# Side-chain swaps in a nanobody against a bacterial coiled coil

A histidine, whose ring can both stack against other side chains and form hydrogen bonds, sits at the end of a helix in the target, a coiled-coil protein from Gammaproteobacteria. The binder was a 125-residue nanobody.

Target sequence: MDRDAEVLEIYHRNISKEEKIHLLEEMALDLRNEMEAQDQNMHPEIHNKLAEGLRLATNFIRELQSLNKS

Starting nanobody: EVQLVESGGGLVQPGGSLRLSCAASGFTFSNSEMSWVRQAPGKGLEWIGRIYGFGYTVYNPSLKSLVTISRDNSKNTLYLQMNSLRAEDTATYYCAKDDPFYAPSYNDIGGVDYWGQGTTVTVSS

All structures and binding effects described here were predicted, and none were measured. Residues are numbered sequentially along each chain, not by an antibody scheme. Each variant was made from, and compared with, the baseline, meaning the best design up to that point.

## Y52F

Following Y52F, the complex was predicted to be less stable. The swap removed the hydroxyl from Tyr52 in the binder's second binding loop, CDR2. Neither the starting design nor the variant could be placed reliably on the target, so no contact explained the loss.

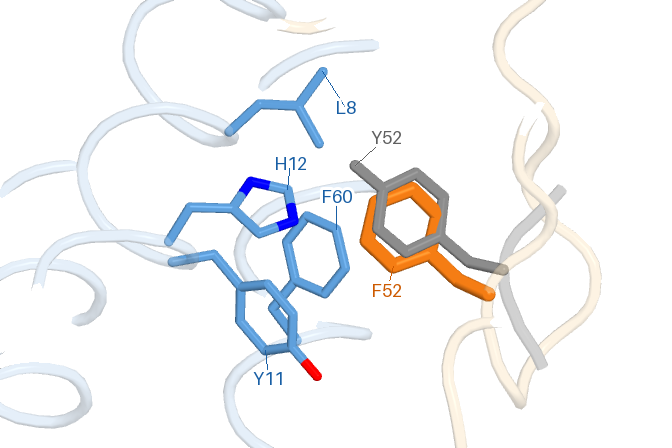
Y52F, with the old side chain in gray, the new one in orange, and target Leu8, Tyr11, His12 and Phe60 in blue. Dashes in these pictures mark polar contacts in a single prediction; the text follows the consensus of the predictions, so the two can differ.

## Y52V

Compared with the baseline, Y52V produced looser predicted binding. A short, branched side chain replaced the aromatic ring, but the binding geometry remained uncertain.

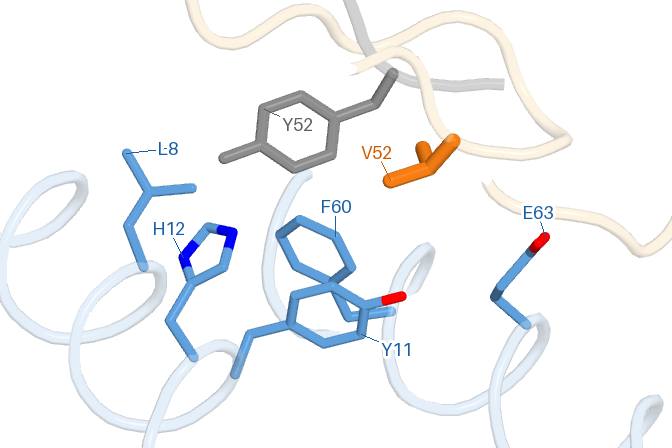
Y52V beside target Leu8, Tyr11, His12, Phe60 and Glu63.

## Y56L

Y56L left the nanobody a weaker binder in the prediction. This CDR2 swap also gave up a ring and a hydroxyl, again with no dependable structure to interpret. The starting design remained the baseline.

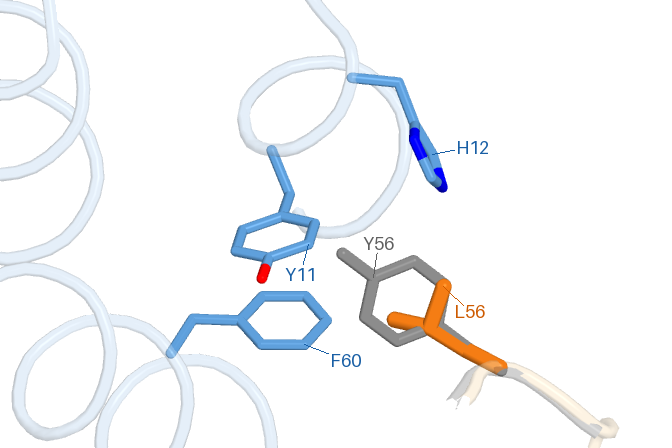
Y56L, with the old binder laid onto the new pose, near target Tyr11, His12 and Phe60.

## G53S

The binder with G53S was expected to bind more avidly than the baseline. A well-defined complex emerged, with Ser53 in CDR2 hydrogen-bonded to target Glu63. Serine offers a hydroxyl to the carboxylate and is less flexible than glycine, and either property may have helped. This variant became the baseline.

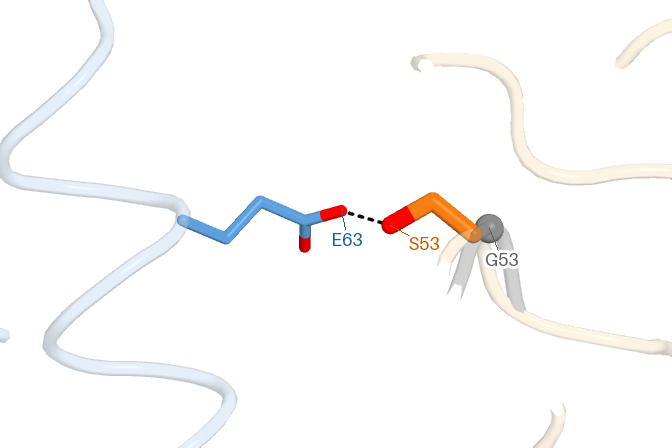
G53S beside target Glu63.

## Y52F revisited

Following Y52F in the new baseline, the modelled complex was far less stable. Binder Tyr52 had nestled against target Leu8, Tyr11, His12 and Phe60 and hydrogen-bonded to His12. With phenylalanine, the binder had no reliable placement. Since only the hydroxyl was removed, that hydrogen bond probably mattered.

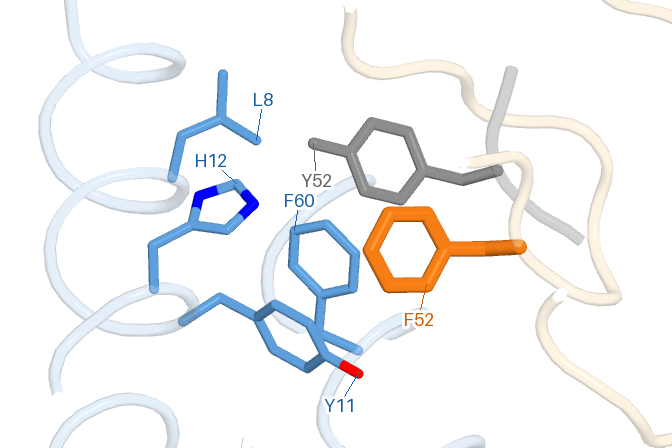
Y52F among target Leu8, Tyr11, His12 and Phe60.

## Y52M

Relative to the baseline, Y52M produced much looser computed binding, and the geometry again became uncertain. Methionine is hydrophobic but supplies neither a flat ring nor a hydroxyl. Together, the swaps at binder position 52 suggested that this partly aromatic, partly polar patch needed more than a nonpolar filler.

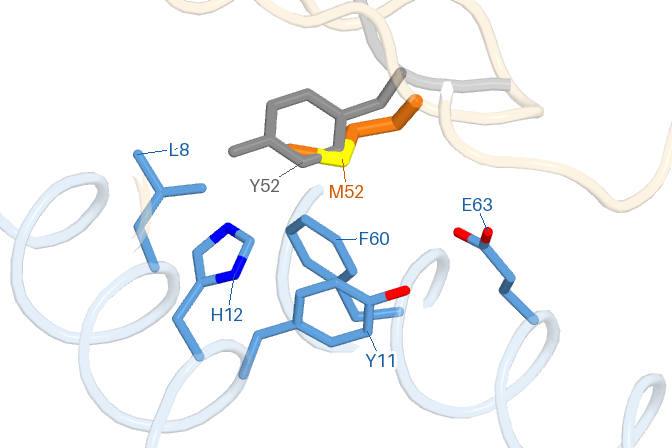
Y52M among target Leu8, Tyr11, His12, Phe60 and Glu63.

## V58K

V58K made the nanobody a weaker predicted binder. Val58 in CDR2 had only grazed target Leu8, yet the lysine variant lacked a clear binding mode. A long, charged side chain may have been a poor neighbour for leucine. The baseline still carried G53S alone.

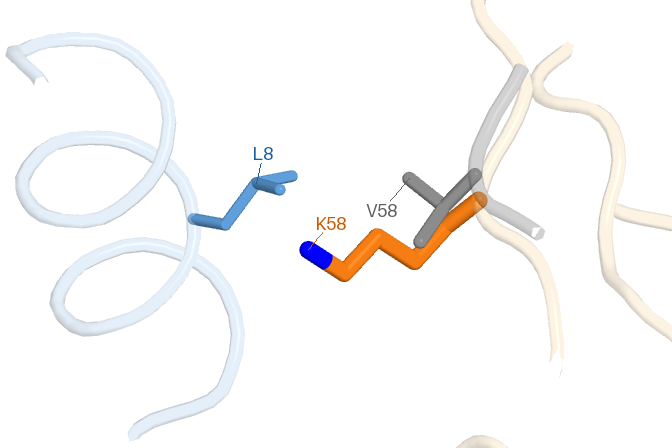
V58K beside target Leu8.

## N31S, E33D, F101W and P104G

With N31S, E33D, F101W and P104G, the binder was expected to bind far more avidly than the baseline. In CDR3, Phe101 had made no persistent contact, whereas the larger Trp101 lay against target Lys17, Leu64 and Leu67. Its broad indole suits both leucines and the hydrocarbon stem of lysine. Binder Pro104 had only brushed target His12, but Gly104 formed a backbone-to-backbone hydrogen bond with it, plausibly because removing proline freed the main chain and restored an amide hydrogen. Binder Tyr106 also gained packing against target Ala5.

Less changed in CDR1. Asn31 had skimmed target Glu63, and Ser31 added only faint contacts with target Ser66 and Leu67. Binder Asp33 kept the hydrogen bond that Glu33 had made to target Tyr11, lost the packing against it, and stayed near the like charge of target Glu63. No single swap could be credited, and all four entered the baseline.

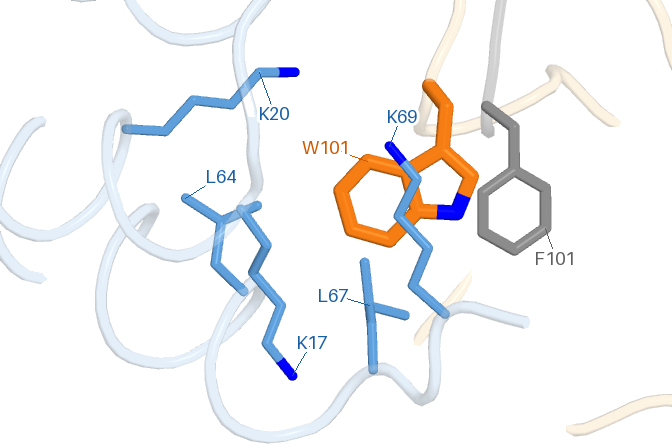
F101W with target Lys17, Lys20, Leu64, Leu67 and Lys69.

## Y106M

After Y106M, the complex was predicted to be much less stable. Tyr106 in CDR3 had covered Ala5, Leu8 and His12 along one face of a target helix. Methionine kept the latter two contacts but lost Ala5, suggesting that a rigid ring spanned these turns better than a flexible chain. Tyrosine was retained.

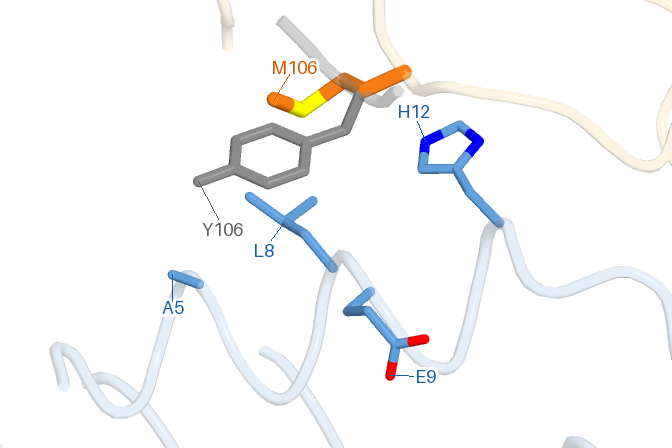
Y106M beside target Ala5, Leu8, Glu9 and His12.

## D98E

Set against the baseline, D98E gave far looser modelled binding. Neither acid at this CDR3 position made lasting contact with the target, and the losses appeared elsewhere. Binder Asp33 and Gly104 lost their hydrogen bonds to target Tyr11 and His12, respectively, and binder Tyr106 left target Ala5. Asp98, which was kept, may have supported a loop shape that one extra methylene disturbed.

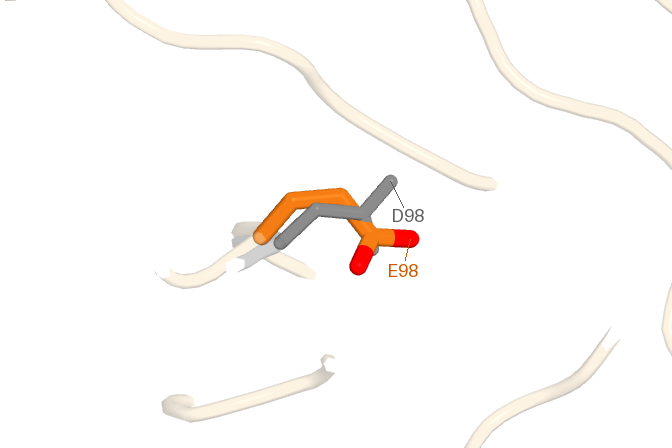
D98E, with no target residue close enough to be drawn.

## D33E, S53G, Y102G and A103S

Together, D33E, S53G, Y102G and A103S left a weaker predicted binder. In CDR1, Glu33 kept the hydrogen bond to target Tyr11, regained packing there and was no longer close to target Glu63. In CDR2, however, Gly53 gave up serine's hydrogen bond and packing with that glutamate.

In CDR3, the backbone hydrogen bond between Tyr102 and target His12 gave way to a glancing contact from Gly102, while Ser103 rested on target Asn14 as alanine had. Binder Trp101 also lost its packing against target Lys17. The lost hydrogen bonds offered a plausible explanation, but the effects could not be separated, and none of the swaps was kept.

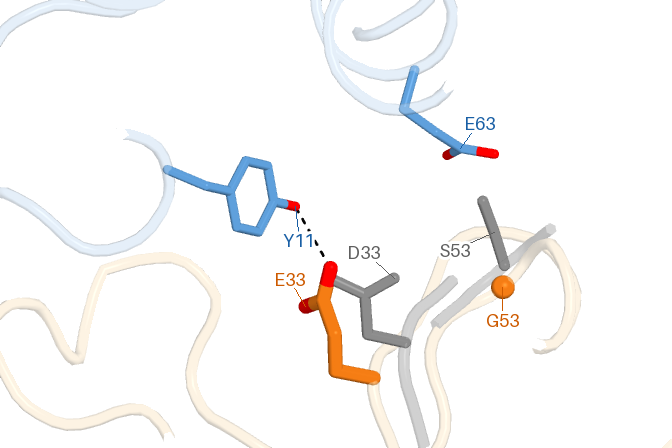
D33E and S53G with target Tyr11 and Glu63.

## A103G

The A103G variant was expected to bind more avidly than the baseline. Ala103 in CDR3 had packed against target Asn14, whereas glycine only brushed target His12, Arg13 and Asn14. Meanwhile, Arg50 in CDR2 gained packing against target His12. Glycine's small size and backbone freedom may have let the binder settle around the end of the helix. The swap was carried forward.

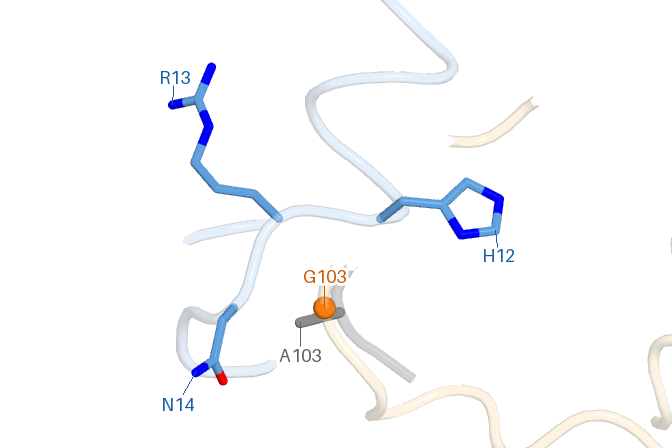
A103G beside target His12, Arg13 and Asn14.

## W101D

Following W101D, the computed complex was far less stable. Aspartate kept none of the packing that binder Trp101 had made with target Lys17, Leu64 and Leu67, and binder Ser53 stopped packing against target Glu63. Although an acid might seem a natural partner for lysine, this patch appeared to favor a broad nonpolar surface.

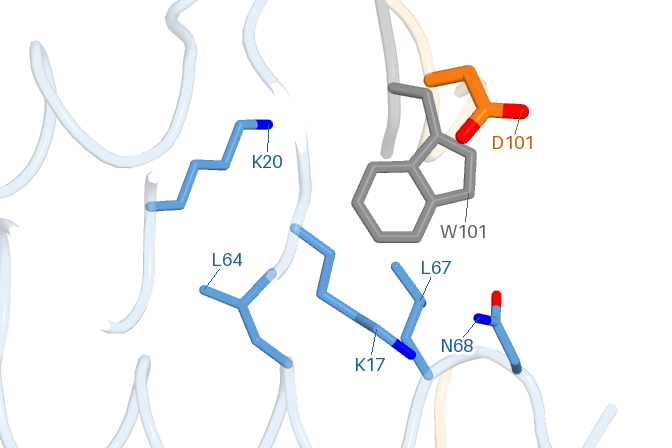
W101D with target Lys17, Lys20, Leu64, Leu67 and Asn68.

## R50K, Y52L, Y56F and G104R

Compared with the baseline, R50K, Y52L, Y56F and G104R produced much looser predicted binding, with no trustworthy geometry. Binder Arg50, Tyr52 and Gly104 had all contacted target His12, so its surroundings changed on several sides at once. Binder Tyr56 had lain against target Leu8 and Leu56 and hydrogen-bonded to target Asp4, something a phenylalanine side chain cannot do. Any of the four could have contributed, and all were discarded.

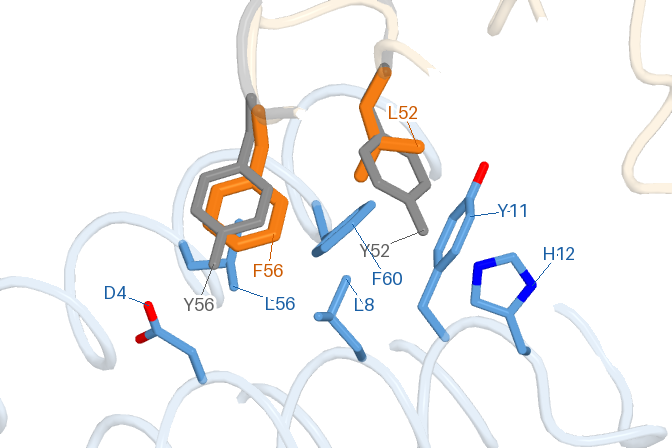
Y56F and Y52L, with the variant laid onto the earlier design's pose, near target Asp4, Leu8, Tyr11, His12, Leu56 and Phe60.

## S105P

S105P left the nanobody a far weaker binder in the model. Neither residue at this CDR3 position touched the target consistently, so contacts did not explain the result. Proline may have restricted the backbone between two contacting binder residues, Gly104 and Tyr106. Serine stayed.

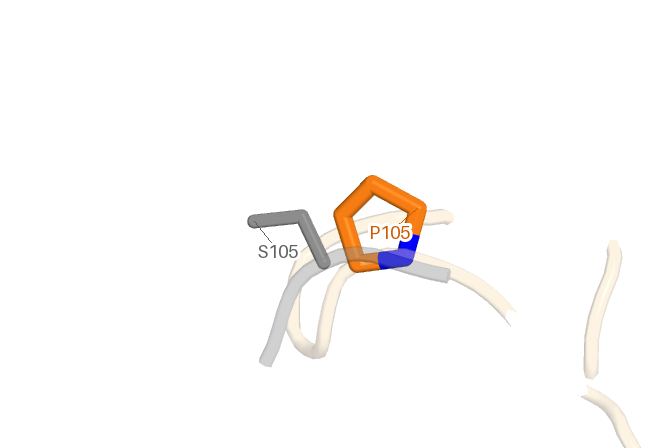
S105P, with no target residue near enough to be shown.

## Y52L, F54K, P100E and W101Y

The binder with Y52L, F54K, P100E and W101Y was expected to bind far less avidly than the baseline, and it could no longer be positioned with confidence. In CDR2, Phe54 had packed against target Leu56, Asn59 and Phe60, and in CDR3, Pro100 had rested on target Leu67. The swaps put charges at both of these largely nonpolar contacts, while also removing the ring and hydroxyl of binder Tyr52 and shrinking the ring system at position 101. Their individual costs were unresolved, and none was adopted.

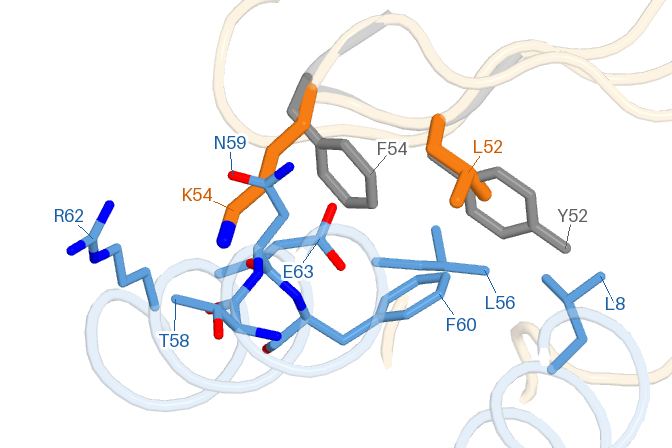
Y52L and F54K, with the variant laid onto the earlier design's pose, near target Leu8, Leu56, Asn59, Phe60 and Glu63.

## The design with N31S, E33D, G53S, F101W, A103G and P104G

The best design carried these six swaps. It was predicted to bind far better than the starting nanobody, through a confidently modelled interface.

Final sequence: EVQLVESGGGLVQPGGSLRLSCAASGFTFSSSDMSWVRQAPGKGLEWIGRIYSFGYTVYNPSLKSLVTISRDNSKNTLYLQMNSLRAEDTATYYCAKDDPWYGGSYNDIGGVDYWGQGTTVTVSS

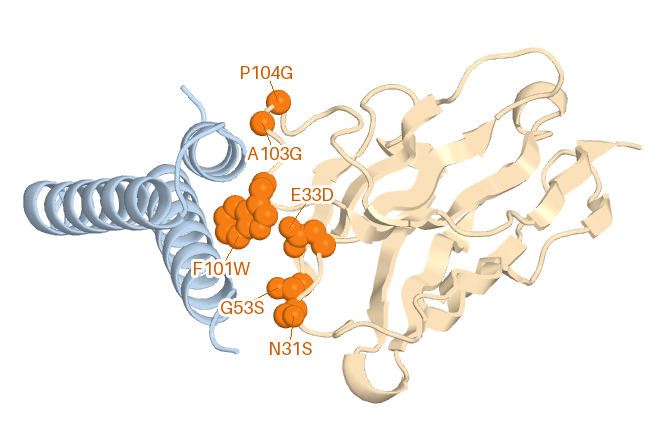
The whole final complex, with the target pale blue, the binder pale orange and the side chains that differ from the start as orange spheres.

## What the target wants from a binder

The predictions favored aromatic side chains laid across the target's helices. In the binder's CDR2, these were Tyr52 against target Leu8, Tyr11, His12 and Phe60, Phe54 against target Leu56, Asn59 and Phe60, and Tyr56 reaching target Asp4. In CDR3, Trp101 covered target Lys17, Leu64 and Leu67 with Pro100 alongside, and Tyr106 spanned target Ala5, Leu8 and His12.

Small binder residues supplied further hydrogen bonds: Ser53 to target Glu63, Asp33 to target Tyr11, and the Gly104 backbone to target His12, against which binder Arg50 also packed. The models preferred glycine at binder position 103 as well. Support was most direct for Tyr52, Ser53, Trp101, Gly103 and Tyr106, each tested by a single swap.

The predictions argued against replacing binder Tyr52, even with phenylalanine, against trading the other interface rings for aliphatic side chains, and against placing charges at nonpolar contacts such as binder positions 58 and 101. They also favored keeping Asp98 and Ser105, which made no lasting target contact but probably helped CDR3 hold its shape.